The binder covers a patch on phosphoribosyl-AMP cyclohydrolase from Actinomycetes where a threonine-rich helix end meets loops and neighboring strands. This surface mixes charged side chains with exposed backbone and a few aromatic and aliphatic groups.

Target sequence: MPAPDAPLNGAPAPGPARPSRLDPAIAARLRRTPDGLVAAVVRAHDSGEVLMVAWMDDEALHRTLTTGRATYWSRSRGEYWVKGATSGNHQYVRSVALDCDGDALLVSVEQVGAACHTGQRTCFFTDLPVSSPEVTP

Starting minibinder, 76 residues: LQEEFDRLEAYSERLNQQVRANAAKFDARPGLEARIRRLQDQIYDVLEKLFAGQVTEENLAEARRLLDQLAAAIAQ

Backbone model:
Amino acid sequence: MPAPDAPLNGAPAPGPARPSRLDPAIAARLRRTPDGLVAAVVRAHDSGEVLMVAWMDDEALHRTLTTGRATYWSRSRGEYWVKGATSGNHQYVRSVALDCDGDALLVSVEQVGAACHTGQRTCFFTDLPVSSPEVTP
Amino acid sequence: LQEEFDRLEAYSERLNQQVRANAAKFDARPGLEARIRRLQDQIYDVLEKLFAGQVTEENLAEARRLLDQLAAAIAQ
């Protein structure tokens, strides 16, 4: 089912932008995909371990900054989500940095338990074969 | 009501920043840390209702009450 109640009289913005309460100064710095999204690289704040990658639109970033709970946009479900709603494995935001091109976010979190729905600490547990190293920069 | 929601979002953002800035203090005091975490979770649950469009006087008052409690806990 779609999210209950579109919050306003207005339709979603046509094209790539969706309505958002994000600070306009921050919004102006983002370089979004055609679908209005910025990649979020999520890492453990203490170890630096990369936990997962997800997507944020402007509103997801706004909620992340204001609530302190990392909030994402699900492309497949068309809805916002936070990790741990069922499992309790919440992600408390410690910092958010924008990369130099403005097209990716580094979200440093205090991760309770496992970040991956499979039960693993991170989502990066399937190694791909690398048959011969190439010595290139 | 929307103006109060805007103010509560700014308040939440400031308090979350303060929680982060005082992490070492809370590490040293597990009882306080646990209370901070519970308040953060309760605040999130109310803010989620506001984001879902339930911007009512009751939800705004509850968010303010919990945020005030978080501010007091941070100050300890």
């Amino acid at each position: 089912m779609p999210a209950p109640d579109a919050p306003l009289n207005g339709a979603p913005a046509p094209g790539p932008a969706r309505p958002s309460r994000l600070d306009p100064a921050i919004a102006a710095r983002l370089r979004r995909t055609p679908d209005g999204l910025v990649a979020a690289v999520v890492r453990a704040h203490d170890s630096g371990e990369v936990l997962m990658v997800a997507w944020m639109d402007d509103e997801a970033l706004h909620r992340t900054l204001t609530t302190g709970r990392a909030t994402y946009w699900s492309r497949s479900r068309g809805e916002y989500w936070v990790k741990g709603a069922t499992s309790g494995n919440h992600q408390y935001v410690r910092s958010v940095a924008l990369d130099c091109d403005g097209d990716a976010l580094l979200v440093s979190v205090e991760q309770v338990g496992a970040a991956c729905h499979t039960g693993q600490r991170t989502c990066f547990f399937t190694d791909l074969p690398v048959s011969s190293p190439e010595v290139t920069p | 009501l929307q103006e109060e929601f805007d103010r509560l979002e700014a308040y939440s953002e400031r308090l979350n920043q303060q929680v982060r800035a005082n992490a070492a203090k809370f590490d040293a005091r597990p009882g306080l840390e646990a209370r901070i975490r519970r308040l953060q979770d309760q605040i999130y649950d109310v803010l989620e209702k506001l984001f879902a469009g339930q911007v009512t006087e009751e939800n705004l008052a509850e968010a303010r009450r919990l945020l005030d409690q978080l501010a007091a806990a941070i100050a300890q």

All structures and binding effects here are model predictions, and experiments might show something different. Each design makes substitutions in the working design, the best binder so far. Residues belong to the binder unless marked as the target's.

## Design 1: F5Y+R37W

After F5Y+R37W, the binder shows a large loss in predicted affinity relative to the start. F5, on helix 1, originally rests against target R21, while R37, on helix 2, lies against target Y92 and forms a salt bridge with target E110. The variant cannot be placed reliably. Losing the salt bridge may hurt, but neither substitution is tested alone.

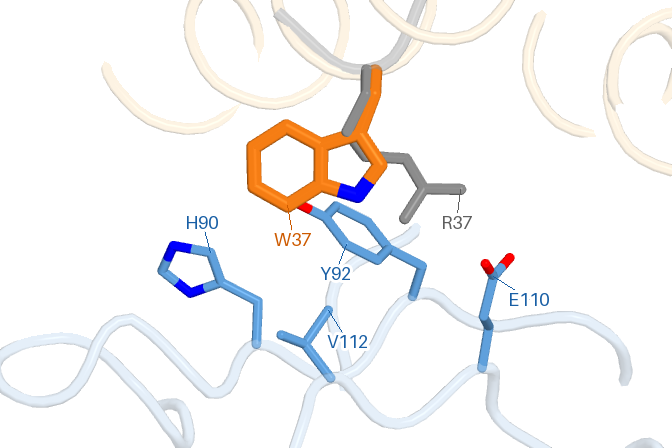
R37W laid onto the starting pose near target H90, Y92 and E110, with the old side chain gray, the new one orange and target residues blue. Dashes in these pictures mark polar contacts in a single prediction; the discussion ignores those that don't recur across predictions.

## Design 2: D41V

The D41V variant is predicted to bind the target better. On helix 2, aspartate's salt bridge with target R69 and hydrogen bond to target Y92 give way to valine packing against target H90. N16 also gains packing against target T67 and G68, so the benefit may be spread across the interface. D41V carries forward.

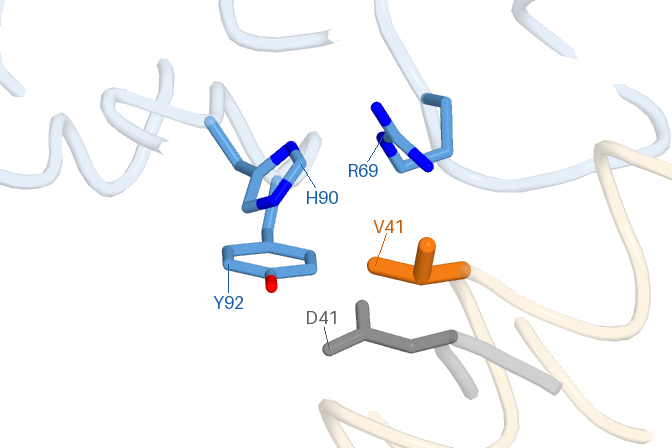
D41V beside target R69, H90 and Y92.

## Design 3: E33K+F51W

Honestly, the E33K+F51W mutant looks like an improvement in the model. On helix 2, E33 sits near another negative charge, target E110. Lysine turns that into a salt bridge, although it also approaches the positive target R94. W51 offers a larger ring to the same partners as F51, target R63 and T67. Either could help, and both carry forward.

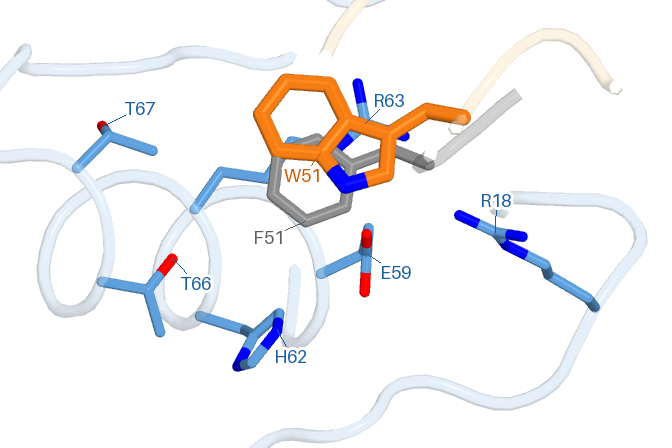
F51W near target H62, R63 and T67.

## Design 4: R20Y

After R20Y, predicted affinity falls below that of the working design. Tyrosine keeps this helix 1 position against target V93 and R94 but loses arginine's hydrogen bond to the backbone of target L65. N16 also loses its bond to target T66, suggesting that packing alone cannot replace these backbone contacts.

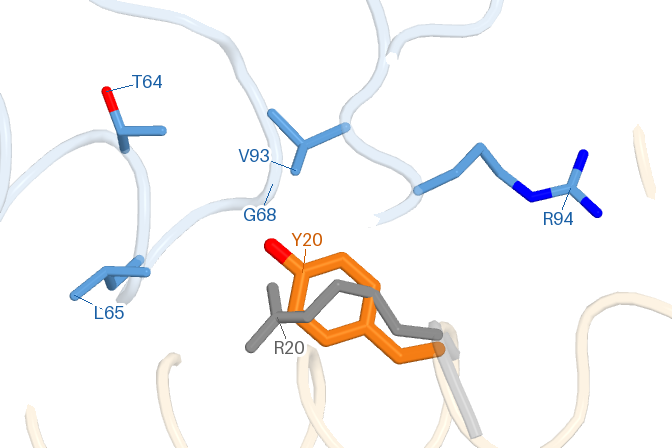
R20Y among target L65, V93 and R94.

## Design 5: S12Y

The S12Y variant is expected to bind about as well as the working design. On helix 1, serine hydrogen-bonds to the backbone of target T66, whereas tyrosine bonds to the backbone of target T67 and leans on that residue. Nearby contacts shift in the same direction, apparently an even trade. S12 stays.

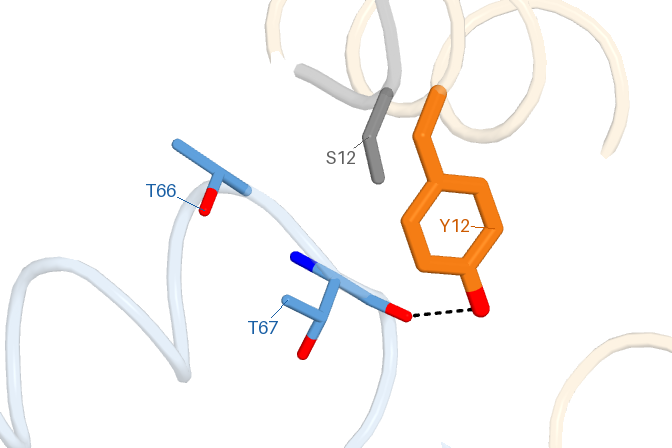
S12Y beside target T66 and T67.

## Design 6: E9Y+Q40W

The E9Y+Q40W mutant looks like a big step backward in predicted binding. In the working design, E9 on helix 1 hydrogen-bonds to target H62, and Q40 on helix 2 touches target Y92. Two bulky rings may be hard to accommodate, but without a dependable pose the cause remains open.

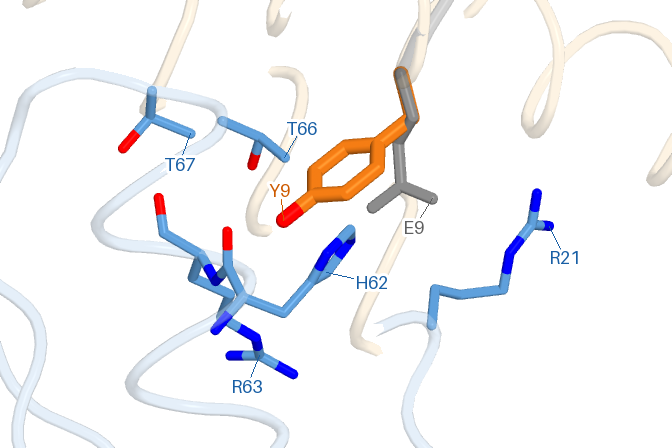
E9Y laid onto the earlier pose near target R21, H62 and T66.

## Design 7: V41D

After V41D, computed affinity is on a par with the working design. Aspartate gives up packing against target H90 and recovers its bonds to target R69 and Y92. Valine's earlier advantage therefore seems to depend on the surrounding sequence. V41 stays.

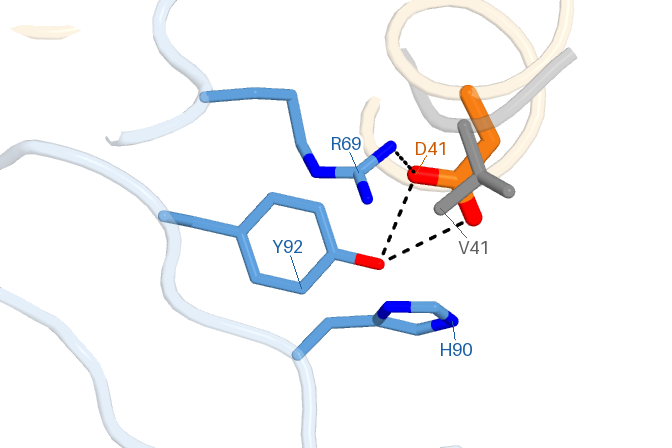
V41D beside target R69, H90 and Y92.

## Design 8: W51E

The W51E variant is predicted to bind far worse. It removes the ring lying against target R63 and T67, and no convincing pose emerges. Glutamate could in principle pair with the arginine, but this spot appears to need a broad packing surface.

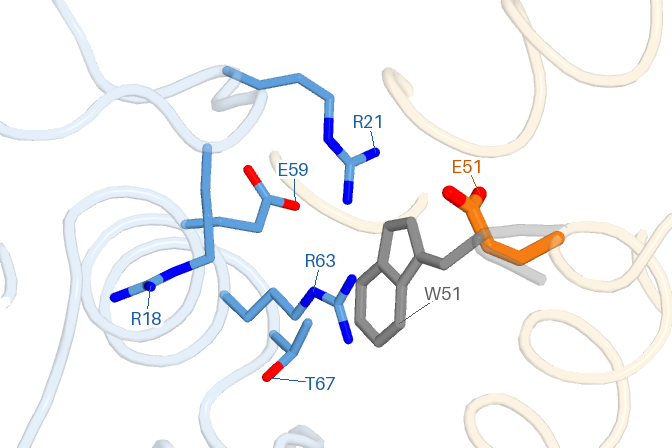
W51E near target E59, R63 and T67.

## Design 9: L50M

Honestly, the L50M mutant looks like a wash in the predictions. Neither leucine nor methionine makes lasting contact with the target from this helix 2 position, which probably explains the indifference. L50 stays.

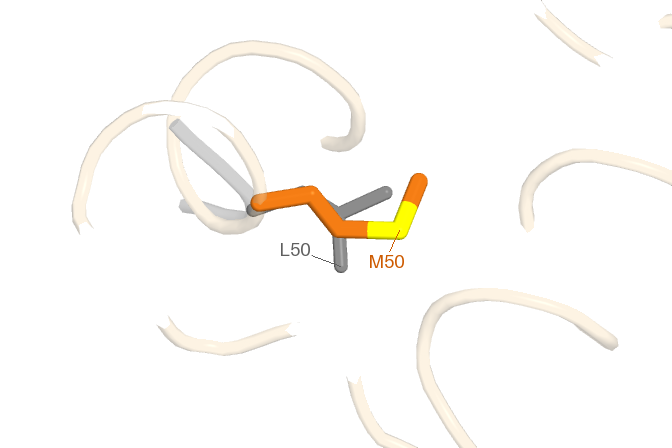
L50M, with no target residue close enough to draw.

## Design 10: N16D+Q40L

After N16D+Q40L, predicted affinity drops sharply, and the binder's placement becomes uncertain. N16 normally nestles against target T66 and T67, bonding to the backbone of the former, while Q40 meets target Y92. Aspartate lacks asparagine's hydrogen-bond donor, a plausible problem, though Q40L may share the blame.

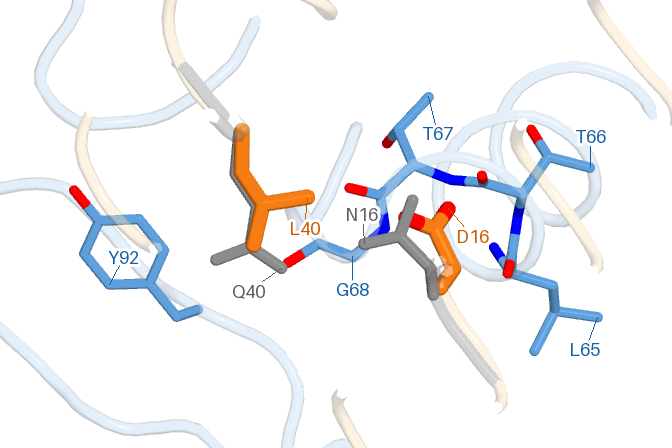
N16D+Q40L laid onto the earlier pose near target T66, T67 and Y92.

## Design 11: E9L+L47R

The E9L+L47R variant binds far worse in the model. L9 touches target R21 but loses the hydrogen bond to target H62. Position 47, which only grazed target T67, now bonds to target E59 and H62 while bringing positive charge close to target R63. S12 and E13 lose their bonds to target T66. The new contacts apparently fail to cover these costs.

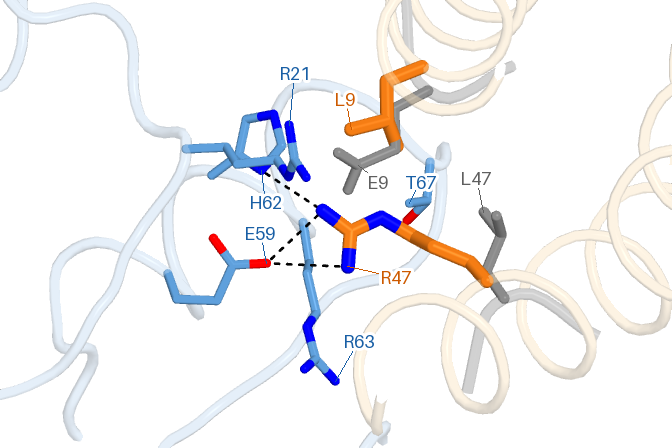
E9L+L47R among target R21, E59, H62 and R63.

## Design 12: V41F

The V41F mutant looks like a step backward in predicted affinity. Phenylalanine keeps contact with target H90 and trades target Y92 for target R69. Its bulk may shift the binder, since R20 loses its bond to target L65 and N16 its packing against target T66.

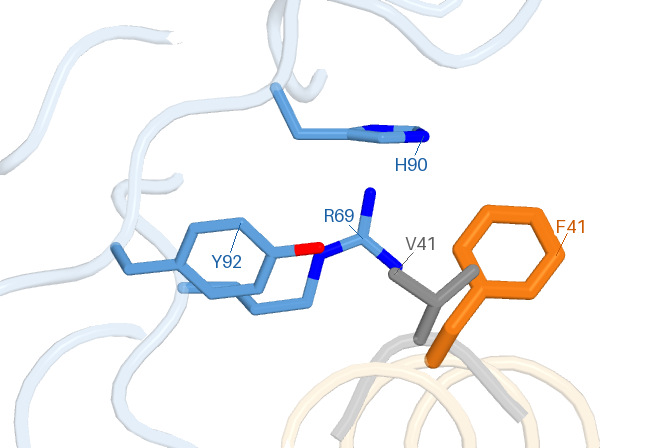
V41F beside target R69, H90 and Y92.

## Design 13: E13L

After E13L, the binder shows a predicted gain in affinity. On helix 1, glutamate touches target T66 and shares a backbone-to-backbone hydrogen bond with it. Leucine drops that bond but covers both target L65 and T66, probably a better match for their nonpolar surfaces. E13L joins the working design.

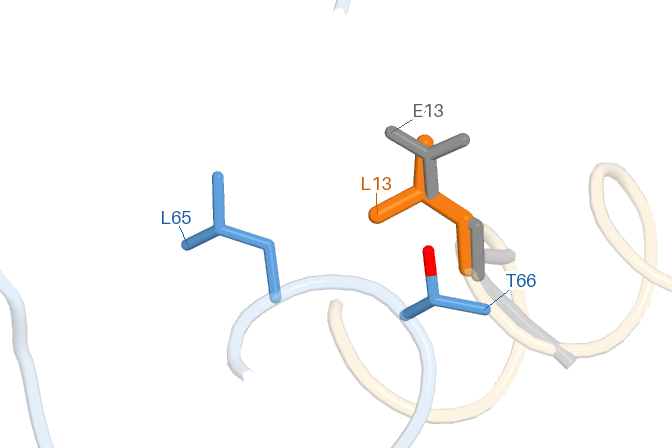
E13L beside target L65 and T66.

## Design 14: S12G

The S12G variant is predicted to bind about equally well. Glycine gives up serine's hydrogen bond and only brushes target T66. New packing of N16 against target G68 and of Q40 against target R69 may compensate. S12 stays.

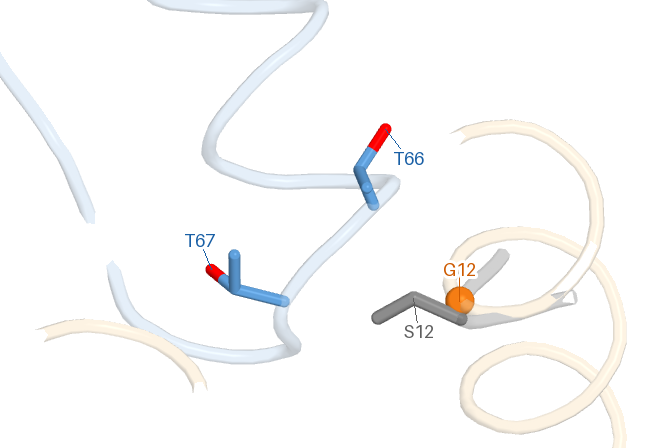
S12G beside target T66 and T67.

## Design 15: F5L+L13F

Honestly, the F5L+L13F mutant looks like a step backward in the model. L5 loses steady contact with target R21, and E9 stops packing there too. F13 still covers target L65 and T66. The loosening around target R21 is the more visible change, but the two substitutions cannot be separated.

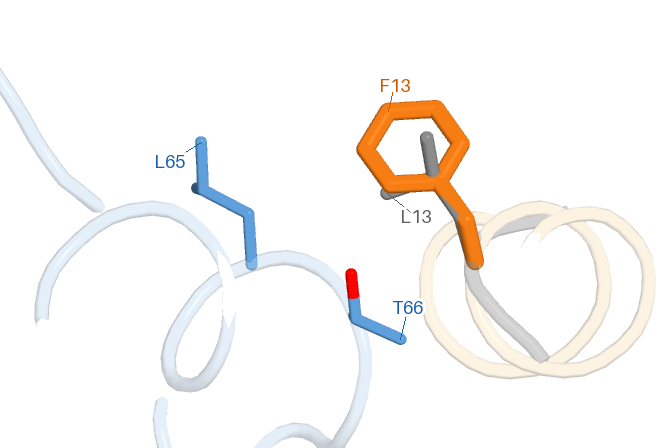
L13F beside target L65 and T66.

## Design 16: E9Y+V41D

After E9Y+V41D, the binder suffers a large loss in computed affinity. Y9 still hydrogen-bonds to target H62 but cannot keep glutamate's salt bridge with target R21. D41 swaps valine's purely nonpolar contacts for bonds to target R69, H90 and Y92. Because V41D alone is neutral in an earlier background, E9Y is the likelier culprit.

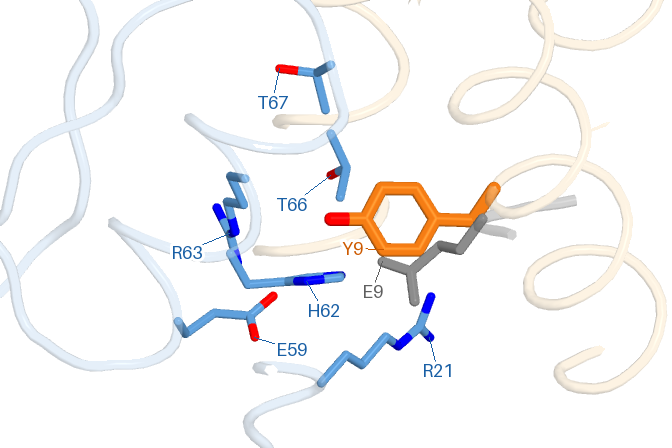
E9Y near target R21, E59 and H62.

## Design 17: W51F

The W51F variant is expected to bind the target worse. Both rings meet target R63 and T67, so the partners alone do not explain it, but tryptophan presumably covers them more fully. This reversal supports a contribution from W51 in its own right.

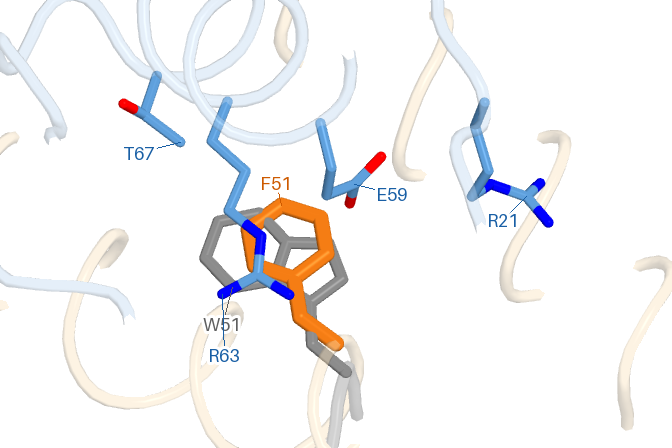
W51F near target R63 and T67.

## Design 18: S12N

The S12N mutant looks like a setback for predicted binding. Asparagine loses serine's backbone bond and merely skims target T66 and T67. Since glycine and tyrosine are tolerated, neither that bond nor size alone explains the result. Disturbed neighbors might: N16 loses its bond to target T66, and E9 and L13 lose packing against target H62 and L65, respectively.

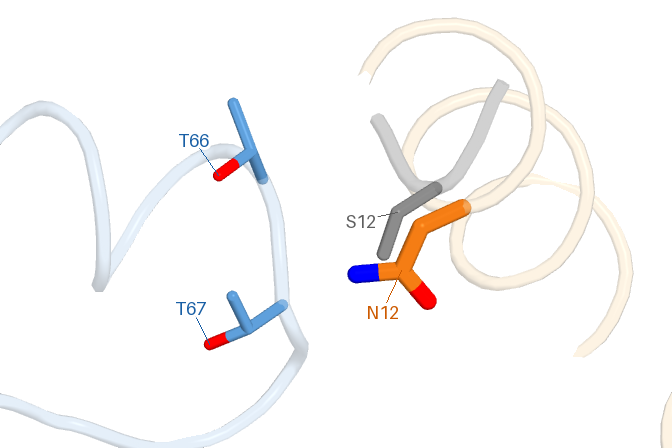
S12N beside target T66 and T67.

## What this target wants

The best design carries E13L+E33K+D41V+F51W. It is predicted to bind far better than the start, with a confidently modelled interface.

Final sequence: LQEEFDRLEAYSLRLNQQVRANAAKFDARPGLKARIRRLQVQIYDVLEKLWAGQVTEENLAEARRLLDQLAAAIAQ

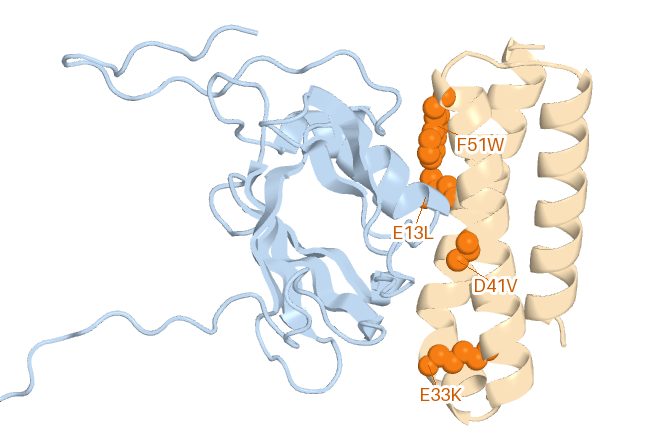
The final complex, with the target pale blue, the binder pale orange and side chains that differ from the start as orange spheres.

On helix 1, the predictions favor leucine at 13 against target L65 and T66, with the hydrogen-bond donors N16 and R20 reaching the backbone there. F5 and an acidic E9 seem to suit target R21, although the evidence for positions 5, 9 and 16 comes only from paired substitutions.

On helix 2, they favor tryptophan at 51 over target R63 and T67. Positive K33 and R37 complement target E110, though neither is tested alone. Position 41 takes a compact valine or aspartate, while Y44, never varied, spans target T67, R69, T71 and V82.

The predictions argue against glutamate or a smaller ring at 51, phenylalanine at 41, tyrosine at 20 and asparagine at 12. Replacing E9 also looks risky, as every pair that does so fares far worse. Overall, they favor close packing around the target's helix end, with its backbone hydrogen-bonded and the charges on either side matched.